# Redesigning a nanobody against UPF0301 protein CMH56_10225, position by position

The target is UPF0301 protein CMH56_10225 from Myxococcia.

Target sequence: MDADLKQNTPQPGFLIAPPSLQDPNFKEAVVIICVQESEGAMGFVLNRPSGLQLHAILKDLEINPKVKDREVLAGGPVSNYAGFVLYEHPPDEPLAPGLFVSETVSITPSLEVLERAALDQMPGRFELLLGYAGWGPGQLENEMKKGGWLHCEYEPELLFDVPVDKRWEEIFSRMGFSPLAFMNVPGGAQA

Starting nanobody: QVQLQESGGGLVQPGGSLRLSCAASGSINSHDWVGWYRQAPGKQREPVAISLSETFKYYAEPVKGRFTISRDNAQNKVYLQMNSLKPEDTAVYYCWLIDLEKQPYSWGQGTQVTVSS

A model of the two together, with the target as the first chain:
């Protein structure tokens, strides 16, 4: 069988901080992982407001917006001065080079795509993220051992159909994990 | 506007190797995203390899372990080393660059790779 784009949707997924995670830096974090290889992992935090409004950013770019204002998300500390558009598109028809999240959702740093989004010319919904998160070799795996990250297959409705401040709750509840199962793995190896 | 020009394509036997090169007319910065796409006859374009920075690299499953993307920012070049080539790798290969300093997306004109006996 050939290995076209439709057959080989990337294997990224959500990393979800479980309720037992005690590190305040990761409390209730939702991360979409876009790259996970032996050299490290890369992803975007989806539920952290940046404190910046979309319209303020567009004003600095001299773009008159045709879309409702919204808060821009902090995707992570790496290249946090750069914008990344997370957006819906027709199957296998992304608007610019970038990373597939699924056949219909991609991430791109393209300014042309941001301008298109600002002018209400996107084929679907979008979010603007500032920066991304990176993990070195073995780092993510070690963090999972210490506090346990939960991994969940990507589902597009969990991105755009859920408000930013509800994403952790919704994804966690849809994963079907028992609260007792989490209490049985409270980081007992950390002692 | 950065211009991109690919080279290094050609005809090669199965199991052989080729190295594609992409020359940029401007600077390639350490945080820029660069990559390669390919398009086989009658198929949709597909990503092959992406260098998201000097640190992170992505490879499509069909080429993982056989292809290596690299870059030489001092010479403004991107490379794709293709080993263990198969007839299925026959395609036009396109280089691309996204400049995170808000420049337009750049796309090369492509170079043909043909793998046949």
């Amino acid at each position: 069988m050939d290995a076209d784009l439709k057959q080989n949707t990337p294997q990224p997924g959500f990393l979800i901080a479980p309720p037992s995670l005690q590190d305040p830096n990761f409390k209730e974090a939702v991360v979409i992982i876009c790259v996970q290889e032996s050299e490290g992992a890369m992803g975007f935090v989806l539920n952290r407001p940046s404190g910046l409004q979309l319209h303020a950013i567009l004003k600095d770019l001299e773009i008159n917006p045709k879309v409702k204002d919204r808060e821009v998300l902090a995707g992570g500390p790496v290249s946090n001065y750069a914008g990344f558009v997370l957006y819906e598109h027709p199957p296998d028809e992304p608007l610019a080079p970038g990373l597939f999240v699924s056949e219909t959702v991609s991430i791109t740093p393209s300014l042309e795509v941001l301008e298109r989004a600002a002018l209400d010319q996107m084929p679907g919904r979008f979010e603007l993220l500032l920066g991304y998160a990176g993990w070195g070799p073995g780092q993510l795996e070690n963090e999972m051992k210490k506090g346990g990250w939960l991994h969940c297959e990507y589902e597009p409705e969990l991105l755009f159909d859920v408000p930013v401040d509800k994403r952790w709750e919704e994804i966690f509840s849809r994963m079907g994990f028992s609260p007792l199962a989490f209490m049985n793995v409270p980081g007992g190896a950390q002692a | 506007q950065v211009q991109l020009q690919e080279s290094g394509g050609g005809l090669v036997q199965p199991g052989g190797s080729l190295r594609l090169s992409c020359a940029a007319s401007g600077s390639i910065n350490s945080h820029d995203w660069v990559g390669w796409y390919r398009q086989a006859p009658g198929k949709q374009r597909e990503p092959v390899a992406i260098s998201l920075s000097e640190t992170f690299k992505y490879y499509a499953e069909p080429v993982k372990g056989r292809f290596t993307i690299s870059r030489d920012n001092a010479q403004n070049k991107v490379y794709l080393q293709m080993n263990s080539l198969k007839p299925e790798d026959t395609a036009v290969y396109y280089c691309w660059l996204i400049d995170l300093e808000k420049q337009p997306y750049s796309w090369g004109q492509g170079t043909q790779v043909t793998v046949s006996s």

The structures here are computed models, and whether each change helped or hurt was also judged by computation, not measured. Residues are numbered sequentially along each chain as shown.

## The end of CDR3 and the tryptophan of CDR1

The first variant took the starting design as its parent and carried Y105R, late in CDR3. The edit is computed to be unfavorable, so the parent stayed as it was. Tyr105 had rested its ring against the target's Pro97, in a loop. The model gave no reliable placement for Arg105, so the contacts cannot settle the reason. What is certain is that an aromatic side chain beside a proline was exchanged for a charged, flexible one.

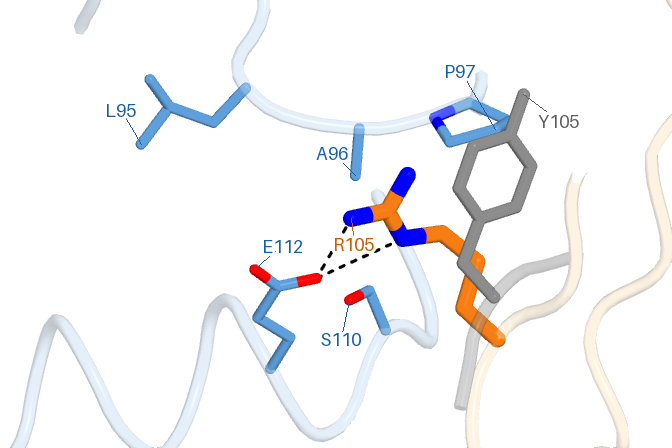
Close-up of Y105R, with the old side chain in gray, the new one in orange and target residues including Pro97, Ser110 and Glu112 in blue. Here and below, any dashes link polar atoms that lie close in one sampled model; only those that persist from model to model count as bonds in the text.

The next edit was W33I, in CDR1. The variant is expected to be a weaker binder, and the parent was kept. Trp33 had covered a greasy patch of the target made up of Met42, Phe84, Leu99 and Pro109. Ile33 could not be placed with confidence. Isoleucine is hydrophobic too, but it is much smaller, and it probably covered less of that patch.

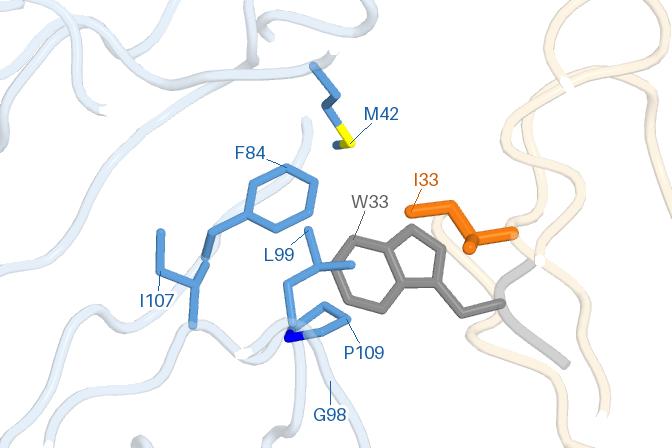
Close-up of W33I, with the target's Met42, Phe84, Leu99 and Pro109 among the residues drawn.

W33L came next, at the same position. Here too the predicted effect is negative, and the parent did not change. Leucine faced the same four target residues, and again no dependable pose emerged. The likely shortfall is the same: a hydrophobic side chain without the breadth of tryptophan.

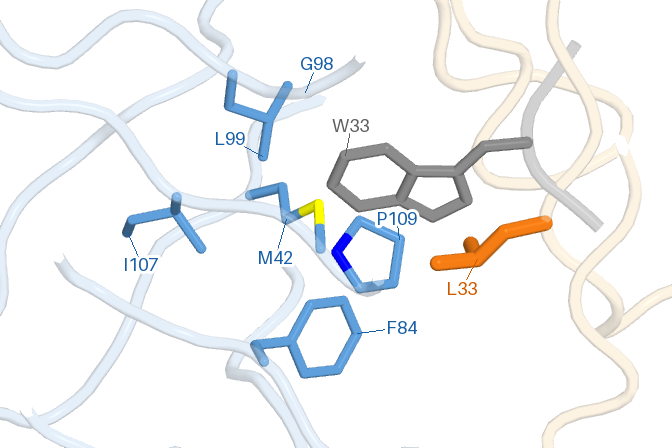
Close-up of W33L, with the target's Met42, Phe84, Leu99 and Pro109 among the residues drawn.

## CDR2, and position 33 again

Y58D put an acid into CDR2. It is predicted to impair binding, and the parent stood. Tyr58 had no steady contact with the target to lose, and Asp58 had no trustworthy pose. One plausible reason is charge: the target's Glu37 lies in this neighborhood, already paired with the binder's Lys64 in a salt bridge, and a second acid nearby would be unwelcome.

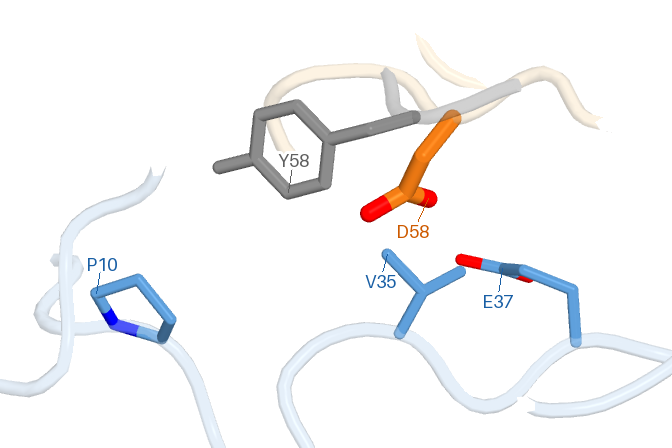
Close-up of Y58D, laid onto the earlier design's pose, with the target's Pro10, Val35 and Glu37.

S53W exchanged a small CDR2 residue for the largest one. The modelled interface deteriorates, so the edit was not carried forward. Ser53 had made only marginal contact with the target's Tyr132, and the position of Trp53 was left uncertain. The extra bulk may have been hard to accommodate, though the contacts do not show this directly.

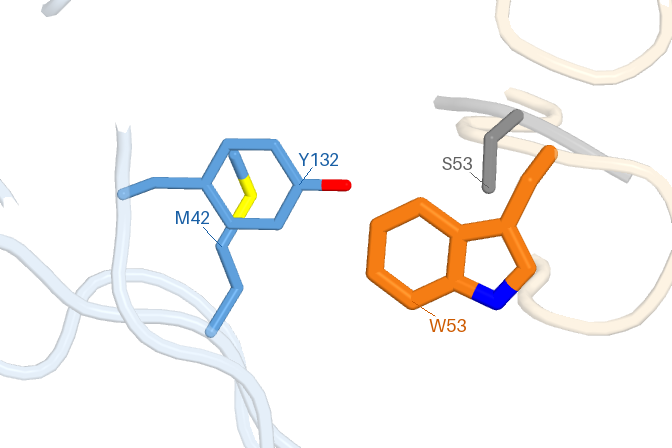
Close-up of S53W, with the target's Met42 and Tyr132.

W33Y returned to CDR1, this time keeping an aromatic ring. The variant is expected to be a weaker binder than its parent, which remained in place. Trp33 still had its four contacts on Met42, Phe84, Leu99 and Pro109, while Tyr33 had no confident placement. Tyrosine is smaller and more polar than tryptophan, so an aromatic ring alone was apparently not enough.

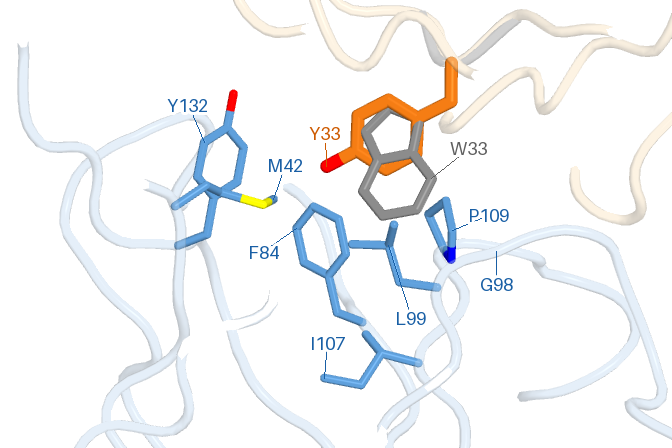
Close-up of W33Y, laid onto the earlier design's pose, with the target's Met42, Phe84, Leu99 and Pro109 among the residues drawn.

L52K placed a positive charge in CDR2. The edit is computed to be unfavorable, and the parent was retained. Leu52 had sat against the target's Met42 and Leu99, both hydrophobic strand residues. Lys52 was not modelled reliably, but a charged side chain would be expected to suit such a surface poorly.

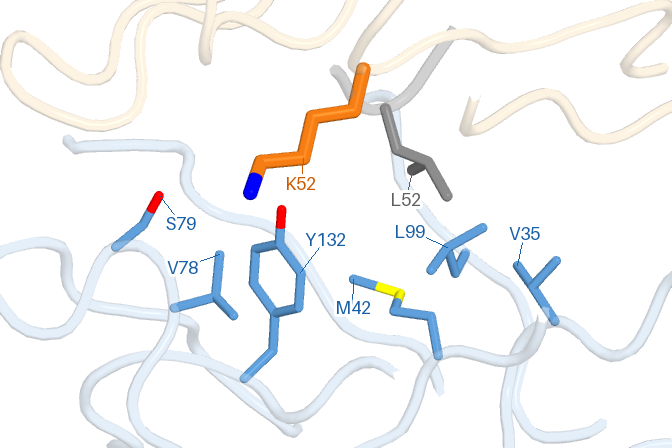
Close-up of L52K, laid onto the earlier design's pose, with the target's Val35, Met42 and Leu99 among the residues drawn.

## The tip of CDR3 and the start of CDR1

E101R reversed a charge in CDR3. The modelled interface improves, and this variant became the new parent. Glu101 had no steady partner on the target, whereas Arg101 lay against the ring of Tyr81, a loop residue. The binder's His31 also gained a hydrogen bond to Tyr81, while Trp33 gave up its contact with Met42. A long, positively charged side chain can sit well over an aromatic ring, which may explain the gain.

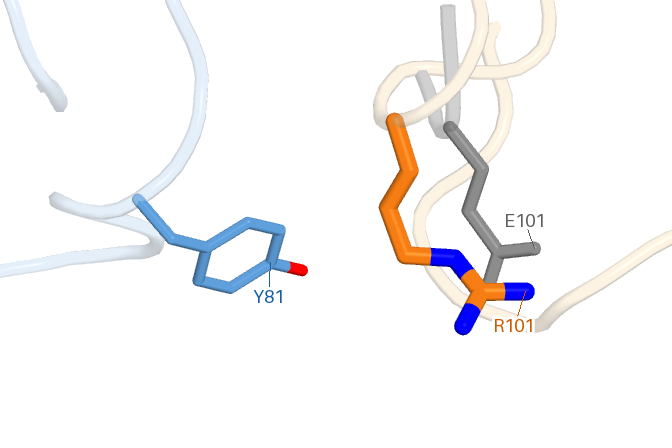
Close-up of E101R, with the target's Tyr81.

Q103F, made on that new parent, added a large aromatic side chain two positions further along CDR3. It is predicted to impair binding by a wide margin and was dropped. Gln103 had only brushed the target's Leu111, at the start of a helix segment of the site. Phe103 had no dependable pose; it may simply have been too bulky for the spot.

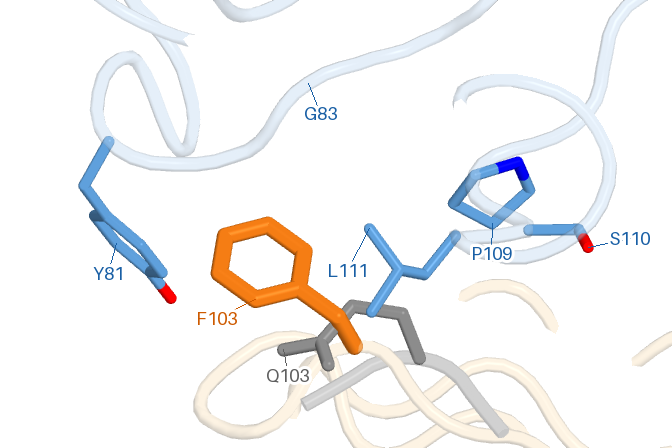
Close-up of Q103F, with the target's Tyr81, Pro109 and Leu111 among the residues drawn.

H31D changed the CDR1 residue that had just bonded to Tyr81. The predicted effect is positive and large, and the edit was carried forward. Asp31 kept a hydrogen bond to Tyr81. Elsewhere Tyr105 gained contact with the target's Ser110, while Trp33 lost Gly98 and Leu52 lost Met42. Since the main bond was preserved rather than created, these contacts do not explain the size of the gain.

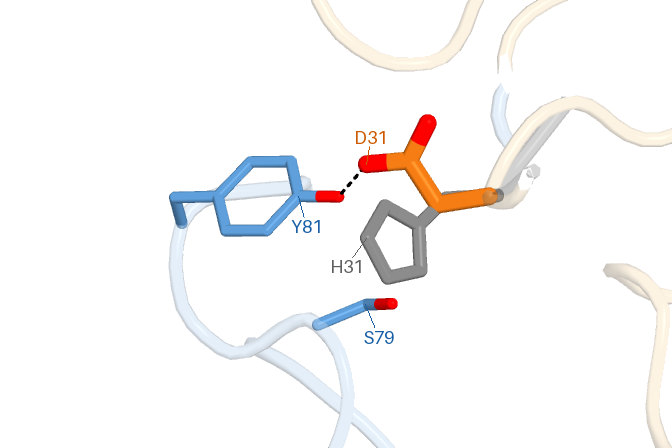
Close-up of H31D, with the target's Ser79 and Tyr81.

D31G then removed that side chain from the new parent. The variant is expected to be a much weaker binder, so Asp31 stayed. Gly31 had no steady contact, and the hydrogen bond to Tyr81 was gone. The binder's Gln44 also lost a hydrogen bond to the target's Glu93. Trp33 regained Met42 and Leu52 reached Val35, yet this did not compensate. Glycine has no side chain with which to replace the lost bond, the likeliest reason for the drop.

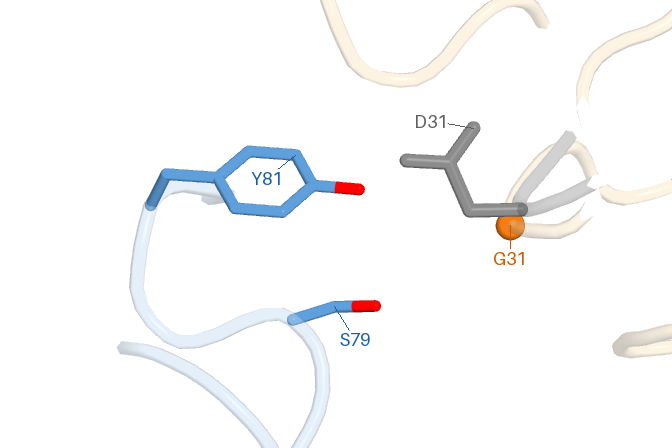
Close-up of D31G, with the target's Ser79 and Tyr81.

## CDR2 against the target's strands

F56H replaced one ring with a more polar one. The edit is computed to be strongly unfavorable, and Phe56 was kept. In the parent, Phe56 covered the target's Gly40, Ala41, Met42, Tyr132 and Gly134. His56 made only glancing contact with Glu39 and Trp135. Trp33 regained Met42 and Tyr105 gained a hydrogen bond to Glu112, but Tyr37 lost Pro97. Histidine's smaller, more polar ring was probably a poor stand-in on this largely nonpolar surface.

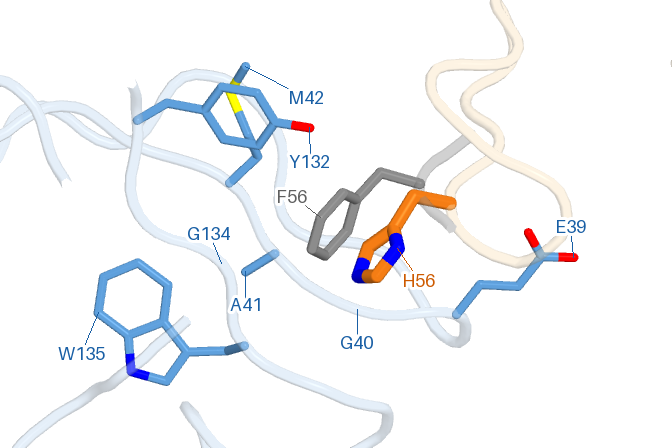
Close-up of F56H, with the target's Gly40, Ala41, Met42 and Tyr132 among the residues drawn.

L52P revisited the position where lysine had been tried. The modelled interface improves, and the variant became the parent. Leu52 had been touching only Leu99; Pro52 met both Met42 and Leu99. Trp33 regained Met42 and Gly98, and Ile50 gained Leu99, at the price of a salt bridge between the binder's Lys57 and the target's Glu39. Proline kept the position nonpolar, which fits its hydrophobic neighbors.

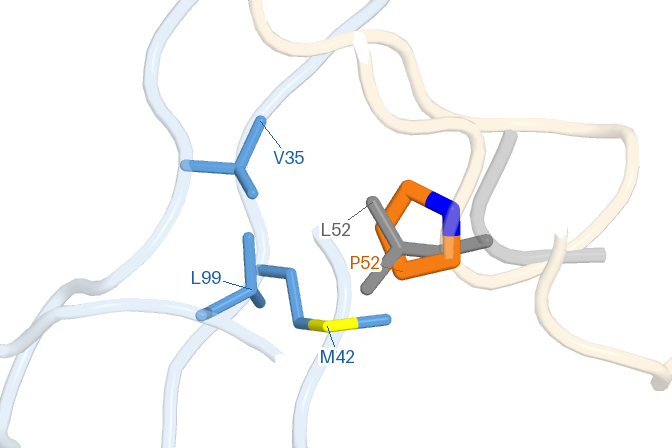
Close-up of L52P, with the target's Val35, Met42 and Leu99.

Y58K brought a positive charge to the position where aspartate had been tried. It is predicted to improve binding, and lysine was carried forward. Tyr58 had by then been lying against Val35 and Leu99; Lys58 kept only Val35, while Ile50 gained Gly98. Contact alone hardly accounts for the gain, but a positive charge may suit the surroundings of the target's Glu37 better than a neutral or negative side chain.

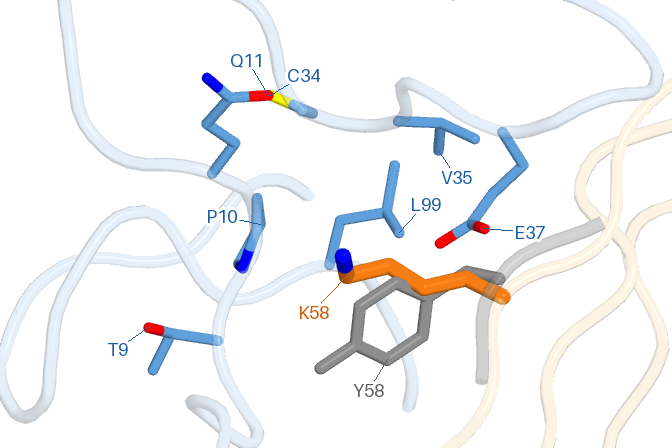
Close-up of Y58K, with the target's Cys34, Val35, Glu37 and Leu99 among the residues drawn.

## CDR3 from position 102 to 105

The last variant combined three edits: K102T, Q103G and Y105E. Together they are expected to give a stronger binder, and all three were kept. Lys102 had touched the target's Leu61; Thr102 grazed Leu111 instead. Gln103 had no steady contact, whereas Gly103 formed a backbone-to-backbone hydrogen bond with Leu111. Tyr105 had lain against Ala96, Pro97 and Glu112, with its backbone hydrogen-bonded to Glu112; Glu105 left a like charge close to that acid, an apparent drawback. Tyr37 regained Pro97, while Trp33 lost Gly98 and Ile98 lost Pro97. The new backbone bond may have helped, but the edits were never separated, so none can be credited alone.

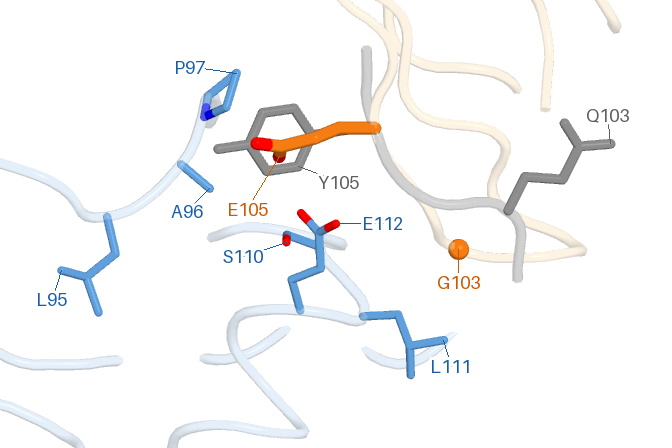
Close-up of Y105E and Q103G, with the target's Pro97, Leu111 and Glu112 among the residues drawn.

This was the best design overall, predicted to bind far better than the starting one. It combined H31D, L52P, Y58K, E101R, K102T, Q103G and Y105E.

Final nanobody: QVQLQESGGGLVQPGGSLRLSCAASGSINSDDWVGWYRQAPGKQREPVAISPSETFKKYAEPVKGRFTISRDNAQNKVYLQMNSLKPEDTAVYYCWLIDLRTGPESWGQGTQVTVSS

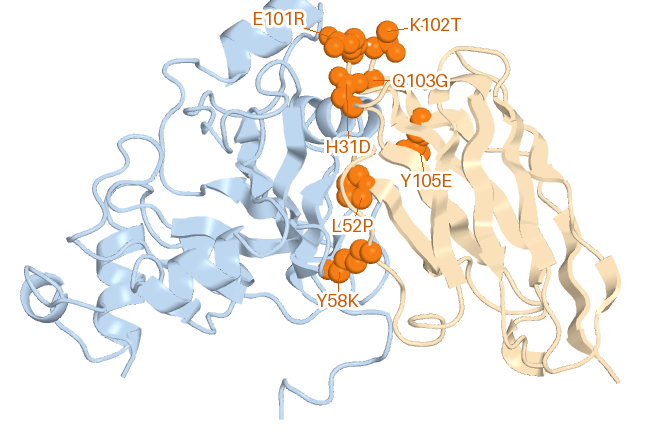
The whole final complex, with the target in pale blue, the binder in pale orange and the side chains that differ from the start as orange spheres.

## What this target wants from a binder

The predictions favor a broad hydrophobic center. Trp33 covered Met42, Phe84, Leu99 and Pro109, and isoleucine, leucine and tyrosine all fell short there. Phe56 filled a similar role over Gly40, Ala41 and Met42, where histidine did badly. Position 52 called for a nonpolar side chain: proline did better than leucine, and lysine did worse. Tyr37, Trp96 and Trp107 added aromatic contacts on Pro97, though none of them was tested.

Around that center, the predictions favor matched polar groups. Asp31 hydrogen-bonded to Tyr81 and Arg101 lay against the same residue; glycine at 31 was costly. At 58, lysine was preferred to tyrosine, and aspartate was unfavorable. In the final model Lys58 also reached the backbone of Cys34 with a hydrogen bond, while Lys64 held its salt bridge to Glu37.

Bulk is best avoided at 53 and 103, where tryptophan and phenylalanine did poorly. Glycine at 103 looks promising, but it was tested only alongside other edits. Position 105 remains open: arginine was unfavorable alone, and glutamate was accepted only within the triple change, despite sitting near Glu112. Testing those three edits one at a time would show which of them matter.